Target, protoporphyrinogen IX dehydrogenase [quinone] from Pseudomonadota: MKTLILFSTRDGQTREIASYLASQLNELGVYADVVNLNRTGEIDWSAYNRVVIGASIRYGHFHPVLDRFVKKHLQELNARPGAFFSVNLVARKPEKRTPQTNSYTRKFLLNSPWQPDQCAVFAGALRYPRYGWLDRVMIRLIMKMTGGETDTSKEVVYTDWDNVAAFARDIAHLTHKSPLNQA
Starting binder, a three-helix minibinder: DDDDDETDEERRNKILFQIATIIFYLLRKAGVSAETAIKIVLRIASQFGDEEDIKEMFLDILVESNDDQ

Predicted complex (target, then binder):
């Protein structure tokens, strides 16, 4: 049986994290399918003994597809061990990089009927050359106010890939849903 | 397609960001320096939330709108 990894469609960094997670699981002998959360189609849940959902922030909240998918598939999600990871720029700050200290992630866990057995918070990337003119200017100005990167010729990947690999190891050890997360 | 599931808070944040962007642009056209214009915009937006949270929300919005391949 395989692990199902789902990711949001509007975050290139979330897709890269999901793909790296799958490659790390494969090195541990765990086969994983990586599927776009908006393009799941019909899921053969009998093929999967673990589920992982990764999501990024849209307008201060997770993409609405996350809540929609969780509600639609809650019984199947609760029937197997699961993990969640979030991707957001605020997590570039170490003090905002845990499920308890990252406000987006904390709010999701408090309100979600699905309680994952493992949860991680990953920082995204800043890719100035890819941005439209006005957005690039606004990002640079706000980054200047926060002491961040202001060289608009640069791309900065804040993601700590060792932490993604550690998360893969945590997922590989999930064999049963915790009784506390079944309620 | 996904806008059908938009929460009231998400819609408010989207509108706030859109208004902030318009004000920034108009201040720049009026000759206000970019540094002063962004400070004014963030001060106005912080009437609706903590300024540090607003800065991070605007960064997330700006980066996410451009990070899709």
């Amino acid at each position: 049986m395989k692990t199902l990894i789902l990711f949001s469609t509007r975050d290139g960094q979330t897709r890269e994290i999901a793909s790296y997670l799958a490659s790390q699981l494969n090195e541990l002998g765990v086969y994983a399918d990586v599927v776009n959360l908006n393009r799941t189609g019909e899921i053969d849940w009998s093929a999967y003994n673990r589920v992982v959902i990764g999501a990024s922030i849209r307008y201060g909240h997770f993409h609405p597809v996350l809540d929609r998918f969780v509600k639609k598939h809650l019984q199947e999600l609760n029937a197997r061990p699961g993990a969640f990871f979030s991707v957001n720029l605020v997590a570039r700050k170490p003090e905002k990089r845990t499920p308890q200290t990252n406000s987006y992630t904390r709010k999701f866990l408090l309100n979600s009927p699905w309680q994952p057995d493992q949860c991680a918070v990953f920082a995204g990337a800043l890719r100035y050359p890819r941005y439209g003119w006005l957005d690039r200017v606004m990002i640079r100005l706000i980054m200047k106010m926060t002491g961040g990167e202001t060289d608009t010729s640069k791309e900065v990947v804040y993601t700590d890939w060792d932490n993604v690999a550690a998360f893969a190891r945590d997922i590989a050890h999930l064999t049963h849903k915790s009784p506390l997360n079944q309620a | 397609d996904d806008d059908d599931d938009e929460t009231d808070e998400e819609r408010r944040n989207k509108i706030l960001f859109q208004i902030a962007t318009i004000i920034f642009y108009l201040l720049r056209k009026a000759g206000v320096s970019a540094e002063t214009a962004i400070k004014i915009v963030l001060r106005i937006a912080s009437q609706f939330g903590d300024e540090e949270d607003i800065k991070e929300m605007f960064l997330d919005i700006l980066v996410e709108s451009n990070d899709d391949q």

The target enzyme oxidizes protoporphyrinogen IX to protoporphyrin IX on the way to heme. The site has three kinds of surface. One is a greasy helical patch that includes Leu134, Val137, Met138, Ile139, Leu141, Ile142 and Met145. Another is a loop running from Ile57 to His63, with exposed backbone and the aromatic ring of Tyr59. Around these lie charged residues: Arg58, Arg68, Arg92, Lys93 and Lys144 are positive, while Asp11 and Asp135 are negative.

The binder's helix 1 spans the loop and the patch, helix 2 lies against the far end of the patch, and helix 3 runs across the middle. Each mutant below carries three mutations on top of the incumbent, the best design so far, so an outcome belongs to the set and not to any single mutation. All structures and outcomes here are computer predictions, and no experiment stands behind them.

The first mutant combines p.Asp60Leu, p.Leu62Ala and p.Gln69Trp, and its predicted affinity is far lower, so the starting design remains the incumbent. In helix 3, Asp60 hydrogen-bonds to the backbone of target Leu89 and to Tyr104; Leu60 only packs on Ile57 and Leu89. Leu62 rests on Asp135, Met138 and Ile139, but Ala62 keeps Ile139 alone, probably because it is too small to fill the space. Trp69, in the C-terminal tail, gains packing on Arg10, and the whole pose shifts.

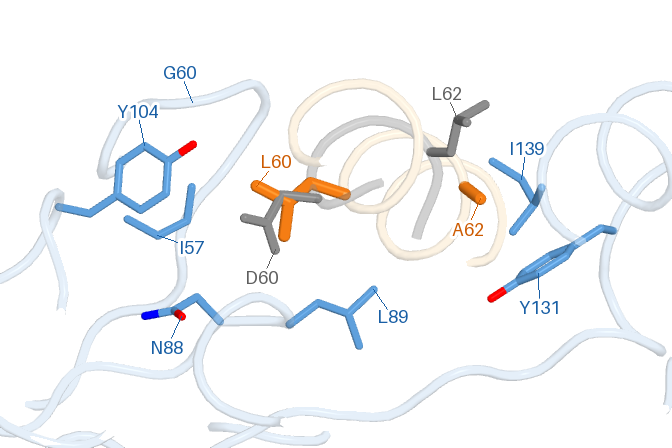
Close-up of p.Asp60Leu and p.Leu62Ala, with old side chains gray, new ones orange and target residues, including Leu89 and Ile139, blue. In every panel, a dashed line is a polar contact in that particular model; only those that persist from model to model count as bonds in the text.

Next come p.Phe24Tyr, p.Phe58Leu and p.Asn66Ala. Predicted affinity is far lower, and the incumbent stays. The model cannot settle on a reliable complex, so only the old contacts can be read. Phe24 of helix 1 packs on Leu134, Val137, Met138 and Leu141, and Phe58 of helix 3 on Ile142. Asn66, near the end of helix 3, packs on Tyr131 and hydrogen-bonds to Asp135 and the backbone of Gly132. Alanine's side chain cannot make such hydrogen bonds, which may be part of the loss.

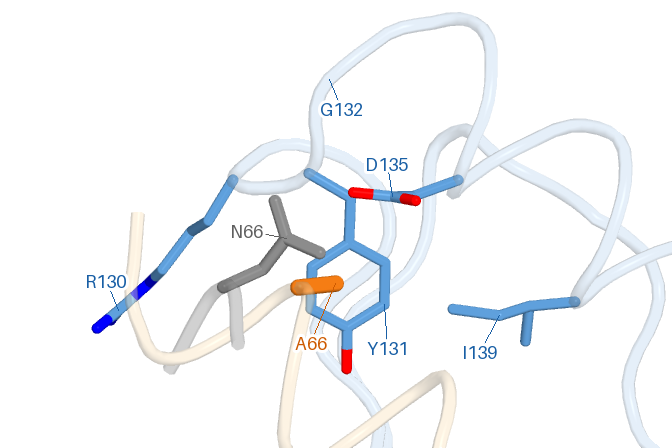
Close-up of p.Asn66Ala near target Tyr131, Gly132 and Asp135.

The mutant with p.Glu9Thr, p.Glu35Asp and p.Leu42Asn also has far lower predicted affinity and is dropped. Again no trustworthy pose emerges. In the incumbent, Glu9 of helix 1 packs on His61 and forms a salt bridge with Lys107, Glu35 of helix 2 pairs with Lys144, and Leu42, further along helix 2, covers Met145. Asparagine at 42 likely suits Met145 poorly, being polar against a greasy side chain.

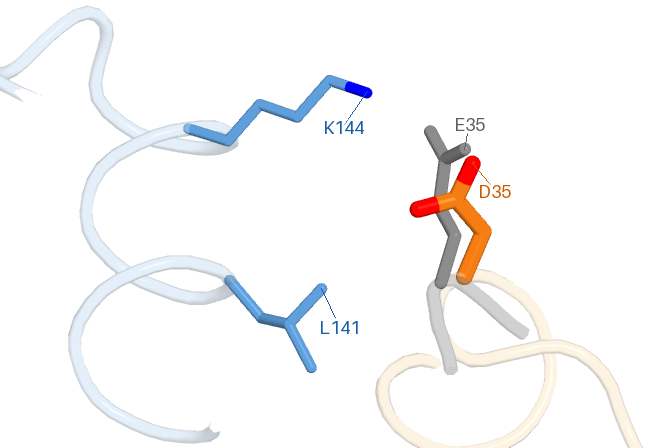
Close-up of p.Glu35Asp, laid onto the incumbent's pose, near target Leu141 and Lys144.

With p.Glu10Gln, p.Met57Leu and p.Glu64Gln, predicted affinity is higher, and this mutant becomes the incumbent. Glu10 of helix 1 has a salt bridge with Arg58 and packs on His61 and Pro64. Gln10 gives up that charge pairing, but its side chain hydrogen-bonds to the backbone of Arg58, His61 and Phe62 while packing on Tyr59 and His61. In helix 3, residue 57 trades Gly60 for Tyr59, and residue 64 makes only slight contact either way. Asp60 loses its hydrogen bond to Leu89's backbone. The likeliest gain is glutamine's neutral, polar fit to exposed loop backbone, though the three mutations are not separated.

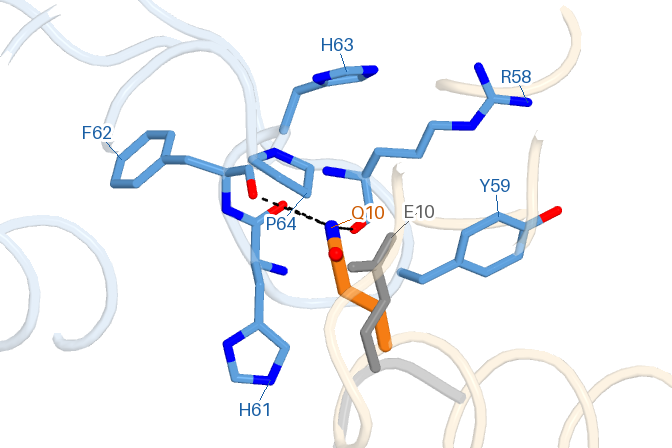
Close-up of p.Glu10Gln beside the target loop, with Arg58, Tyr59, His61 and Phe62 drawn.

On this new incumbent, p.Glu9Asp, p.Ile19Gly and p.Glu35Asp together leave predicted affinity about the same, and the incumbent is kept. Asp9 still packs on His61 but loses the hydrogen bond to it and the salt bridge with Lys107, perhaps because its side chain is shorter. Asp35 pairs with Lys144, and Asp60 regains its hydrogen bonds to Tyr104 and the backbone of Leu89. Residue 19, in helix 1, has no steady target contact before or after. Losses and gains seem to balance.

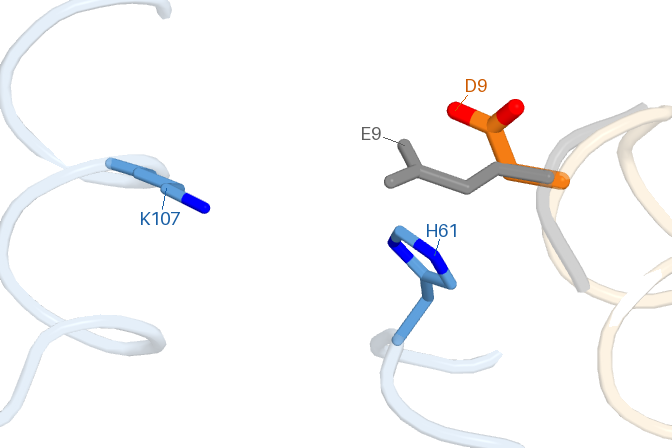
Close-up of p.Glu9Asp near target His61 and Lys107.

Another mutant takes p.Glu9Val, p.Lys14Thr and p.Leu42Met; its predicted affinity is lower, and the incumbent stands. Val9 has no steady contact with the target, having neither the charge for Lys107 nor a polar group for His61. Thr14 only grazes Tyr59, where the longer Lys14 packs. Met42 keeps Met145 and adds Ile142, so the loss more likely comes from the helix 1 end, where Asp5 also loses its salt bridge with Arg68.

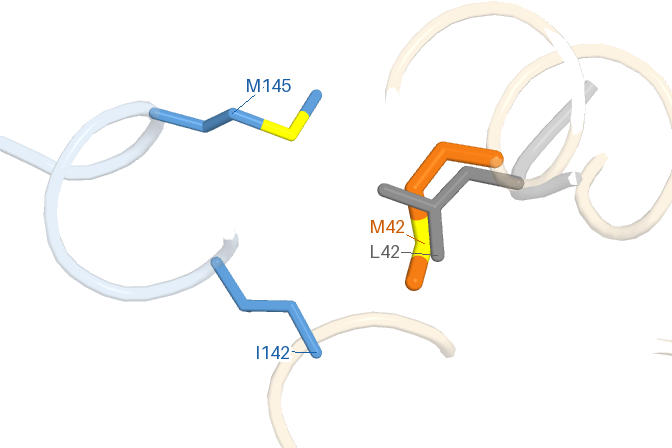
Close-up of p.Leu42Met near target Ile142 and Met145.

For p.Thr7Val, p.Ala34Trp and p.Leu62Tyr, predicted affinity is lower, so nothing is carried forward. The local contacts actually grow: Trp34 in helix 2 packs on Trp133, Leu134, Val137, Met138 and Leu141, where Ala34 touches only Leu141, and Tyr62 adds Ile142 to Leu62's partners. Val7, in the N-terminal loop, loses a faint touch on Pro64. Elsewhere, Asp5 loses Arg68, Gln10 loses a hydrogen bond to His61's backbone, and Phe24 loses Leu134. The added bulk may be disturbing neighboring contacts.

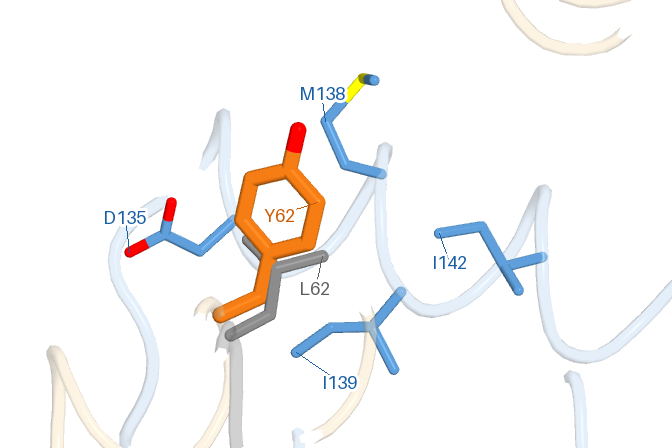
Close-up of p.Leu62Tyr against target Asp135, Met138, Ile139 and Ile142.

The mutations p.Gln10Leu, p.Lys14Trp and p.Ala34Met bring far lower predicted affinity, and the incumbent remains. Leu10 still packs on Tyr59 and His61, but all of Gln10's hydrogen bonds to the loop backbone vanish, as they must with a side chain that has no polar group. Trp14 packs on Tyr59 just as Lys14 does. Met34 exchanges Leu141 for Val137, and nearby Phe24 loses Met138 and Leu141.

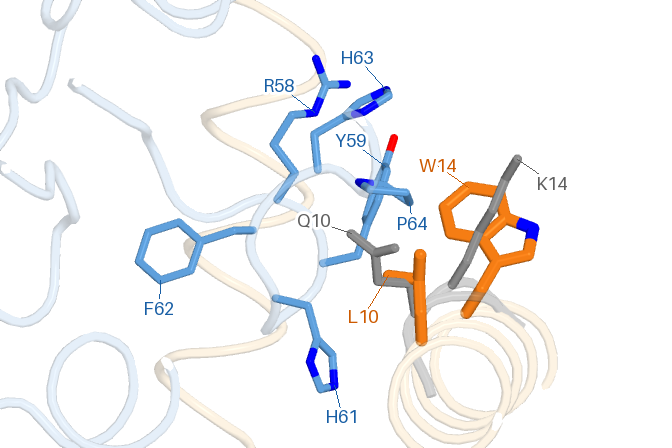
Close-up of p.Gln10Leu and p.Lys14Trp at the target loop, with Arg58, Tyr59, His61 and Phe62 drawn.

When p.Asp5Glu, p.Glu9Lys and p.Leu59Phe are combined, predicted affinity is far lower, and the mutant is discarded. The complex cannot be modelled with confidence. Asp5, in the N-terminal loop, normally pairs with Arg68, and glutamate would keep that charge. Lys9 reverses the charge facing Lys107, so repulsion is a plausible cost. Leu59 of helix 3 sits on Ile139, Ile142 and Met143, where phenylalanine is bulkier.

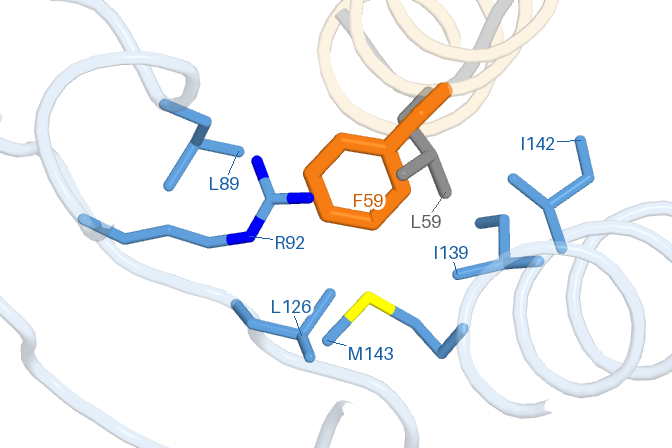
Close-up of p.Leu59Phe near target Ile139, Ile142 and Met143.

The set p.Phe58Val, p.Leu59Trp and p.Leu62Ser gives far lower predicted affinity, leaving the incumbent in place. All three positions are in helix 3, and the predicted pose is unreliable. Phe58 now makes only marginal contact with Ile142, whereas Leu59 and Leu62 both cover the greasy patch. Serine at 62 is small and polar, probably a poor partner for Met138 and Ile139.

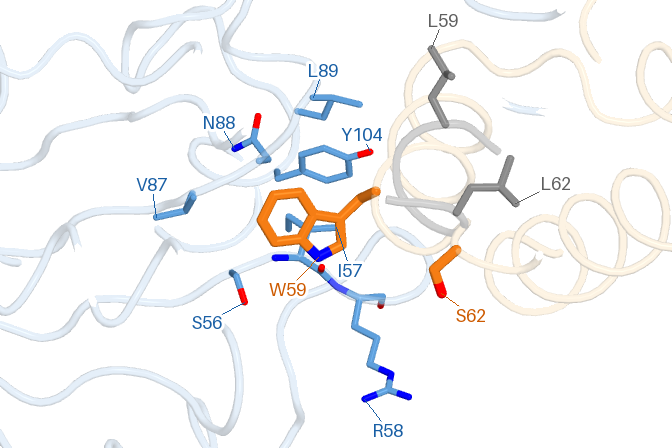
Close-up of p.Leu59Trp and p.Leu62Ser, laid onto the incumbent's pose, with target Ile57, Asn88 and Leu89 among the residues drawn.

In the mutant with p.Tyr25Leu, p.Asp60His and p.Ser65Arg, predicted affinity is higher, and it takes over as the incumbent. Tyr25 of helix 1 has no steady contact, while Leu25 packs on Leu134. Asp60 only packs on Ile57 at this stage; His60 packs on Ile57, Asn88 and Leu89, and its side chain hydrogen-bonds to Leu89's backbone. Ser65, late in helix 3, merely brushes Tyr59, but Arg65 forms a salt bridge with Asp135, an attraction of opposite charges that plausibly helps. Val63 also gains Ile139, and Asp67 gains contacts with Gly12 and Gln13. Which mutation matters most is unresolved.

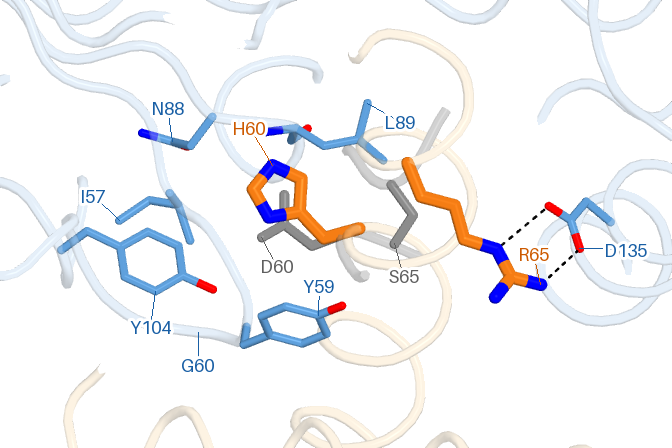
Close-up of p.Asp60His and p.Ser65Arg near target Ile57, Asn88, Leu89 and Asp135.

From here, p.Glu35Tyr, p.Leu59Trp and p.Val63Trp yield far lower predicted affinity, and the incumbent holds. No dependable pose results. Tyrosine at 35 lacks the negative charge that pairs with Lys144. Leu59 packs on Ile139, Ile142 and Met143, and Val63, one turn along helix 3, on Leu89 and Ile139. Two tryptophans on the same helix face are probably too bulky for this close packing.

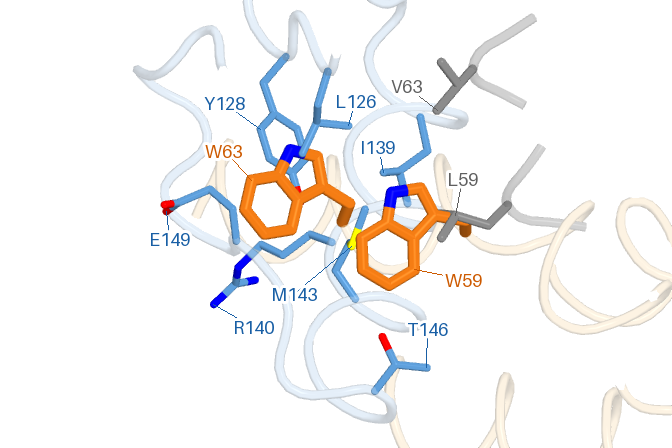
Close-up of p.Leu59Trp and p.Val63Trp, laid onto the incumbent's pose, near target Ile139 and Met143.

The combination p.Glu9Asn, p.Leu57Thr and p.Leu62Ile has far lower predicted affinity and is not kept. Asn9 still packs on His61 but drops the hydrogen bond. Thr57 only skims Tyr59 and Gly60, where Leu57 packs on Tyr59, perhaps because it is smaller and less greasy. Ile62 keeps Asp135 and Ile139 but loses Met138. Val63 also loses Ile139, and Asp67 its packing on Gly12.

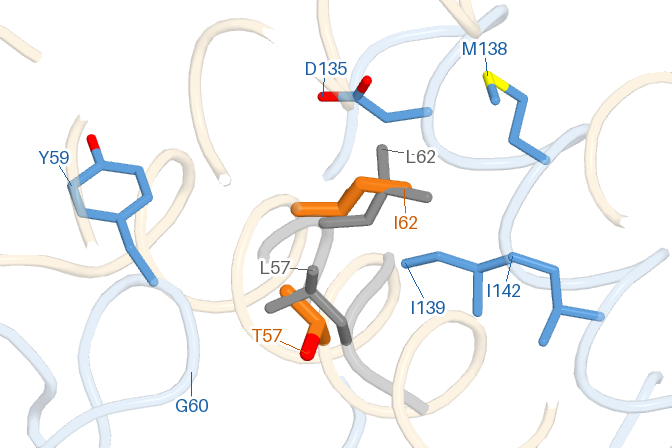
Close-up of p.Leu62Ile and p.Leu57Thr near target Tyr59, Asp135, Met138 and Ile139.

Now p.Glu35Asp, p.His60Tyr and p.Asp68Tyr are tried together: predicted affinity is lower, and the incumbent stays. Asp35 keeps the salt bridge with Lys144. Tyr60 packs on the same three residues as His60 but lacks the hydrogen bond to Leu89's backbone. In the C-terminal loop, Asp68 packs on Arg10 and pairs with Arg58; Tyr68 manages a hydrogen bond to Arg58, probably a weaker tie without the negative charge.

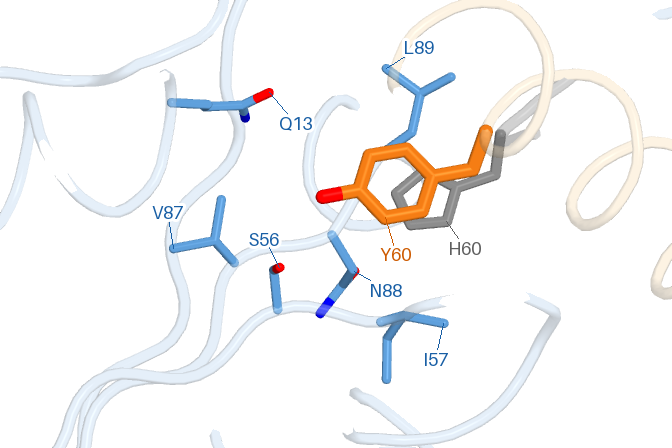
Close-up of p.His60Tyr near target Ile57, Asn88 and Leu89.

Swapping in p.Leu25Phe, p.His60Phe and p.Ile61Val makes predicted affinity far lower, and the incumbent is unchanged. Phe25 loses Leu134. Phe60 retains the packing on Ile57, Asn88 and Leu89 but not the hydrogen bond to Leu89's backbone, which its nonpolar ring cannot make. Val61, in helix 3, still packs on Tyr59, and Asp67 loses contacts with Gly12.

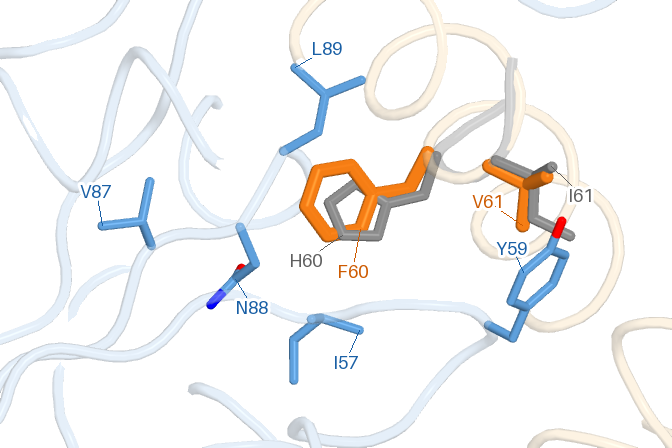
Close-up of p.His60Phe and p.Ile61Val near target Ile57, Tyr59, Asn88 and Leu89.

A further mutant has p.Phe24Tyr, p.Lys55Tyr and p.Asp67Asn, with lower predicted affinity, so the incumbent is retained. Tyr24 keeps Leu134 and Leu141 but loses Met138; its added hydroxyl is probably unwelcome in greasy surroundings. Tyr55, in helix 3, holds Met145 and trades Ile142 for Thr146. Asn67 keeps the backbone-to-backbone hydrogen bond with Gly12, yet its side chain loses those to the backbone of Gly12 and Gln13, even though the like charge near Asp11 is gone.

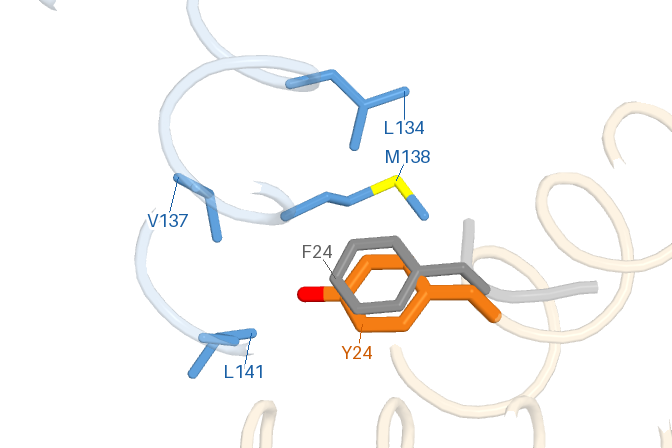
Close-up of p.Phe24Tyr near target Leu134, Met138 and Leu141.

With p.Glu9Pro, p.Leu42Gln and p.Leu62Val, predicted affinity is far lower, and the incumbent persists. The pose cannot be trusted, so the new contacts are unknown. Proline at 9 may strain helix 1, since it fits poorly within most helices. Gln42 puts a polar group by Met145, and Val62 is smaller than the leucine covering Asp135, Met138 and Ile139.

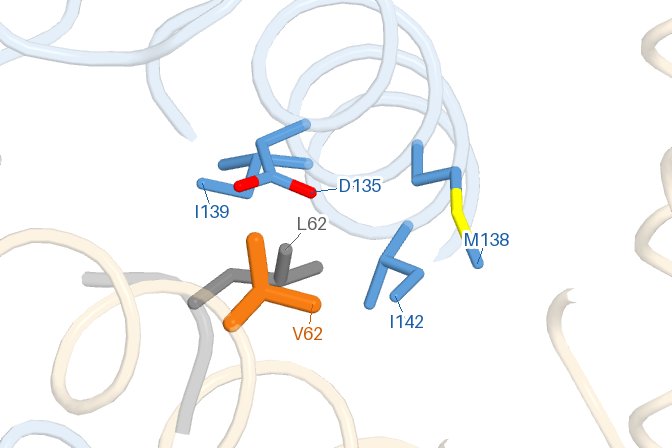
Close-up of p.Leu62Val near target Asp135, Met138 and Ile139.

Finally, p.Leu57Phe, p.Leu59Tyr and p.Leu62Ile are made together in helix 3. Predicted affinity is far lower, and the incumbent is not replaced. Once more the model finds no secure arrangement. The three leucines pack on Tyr59, on Ile139, Ile142 and Met143, and on Asp135, Met138 and Ile139 respectively. Changing the shape of all three at once probably spoils a close fit.

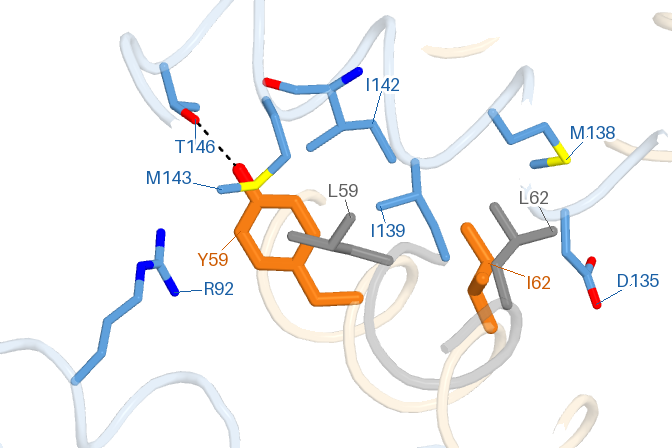
Close-up of p.Leu59Tyr and p.Leu62Ile near target Asp135, Met138, Ile139, Ile142 and Met143.

The best design overall is therefore the mutant that introduced Leu25, His60 and Arg65 on top of Gln10, Leu57 and Gln64. Its predicted affinity is far higher than the starting design's, and its modelled interface is confident.

Best design: DDDDDETDEQRRNKILFQIATIIFLLLRKAGVSAETAIKIVLRIASQFGDEEDIKELFLHILVQRNDDQ

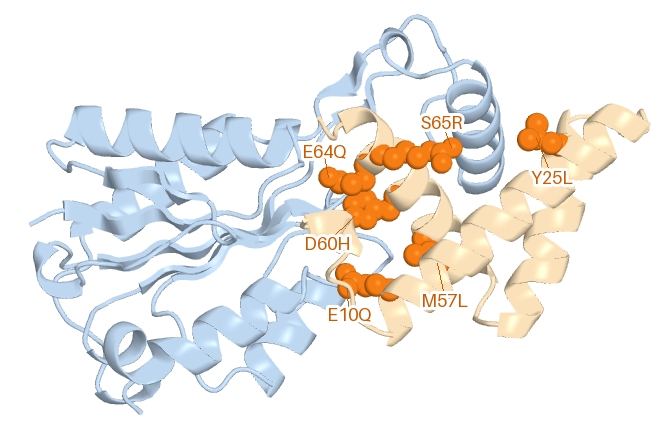
The whole modelled complex, target pale blue and binder pale orange, with the side chains that differ from the start as orange spheres.

What the predictions favor at this target is a greasy center with polar, well-matched edges. Against the helical patch, Phe24, Leu59 and Leu62 carry the core. Every mutant that changes one of them scores lower, whether the new side chain is smaller, larger or more polar, though always alongside other mutations. Leu42 follows the same pattern, with polar replacements faring worst. Ala34 is best left small, since larger side chains there come with losses nearby.

At the loop, position 10 favors a neutral side chain that can hydrogen-bond to exposed backbone, as glutamine does, and position 57 favors leucine against Tyr59. Position 60 seems to want both packing and a hydrogen bond to Leu89's backbone; histidine offers both, while the leucine, tyrosine and phenylalanine mutants offer only packing.

Charges should oppose those of the target: acids at 5, 35 and 68 facing Arg68, Lys144 and Arg58, and arginine at 65 facing Asp135. Position 9 prefers an acid near His61, and aspartate appears tolerable there. Asp67 is worth keeping for its hydrogen bonds, despite nearby Asp11. The things to avoid are bulky aromatics at 59 and 63, polar groups against the patch, and reversed or lost charges at the rim. Because mutations always came in threes, these remain patterns to test one at a time, not settled rules.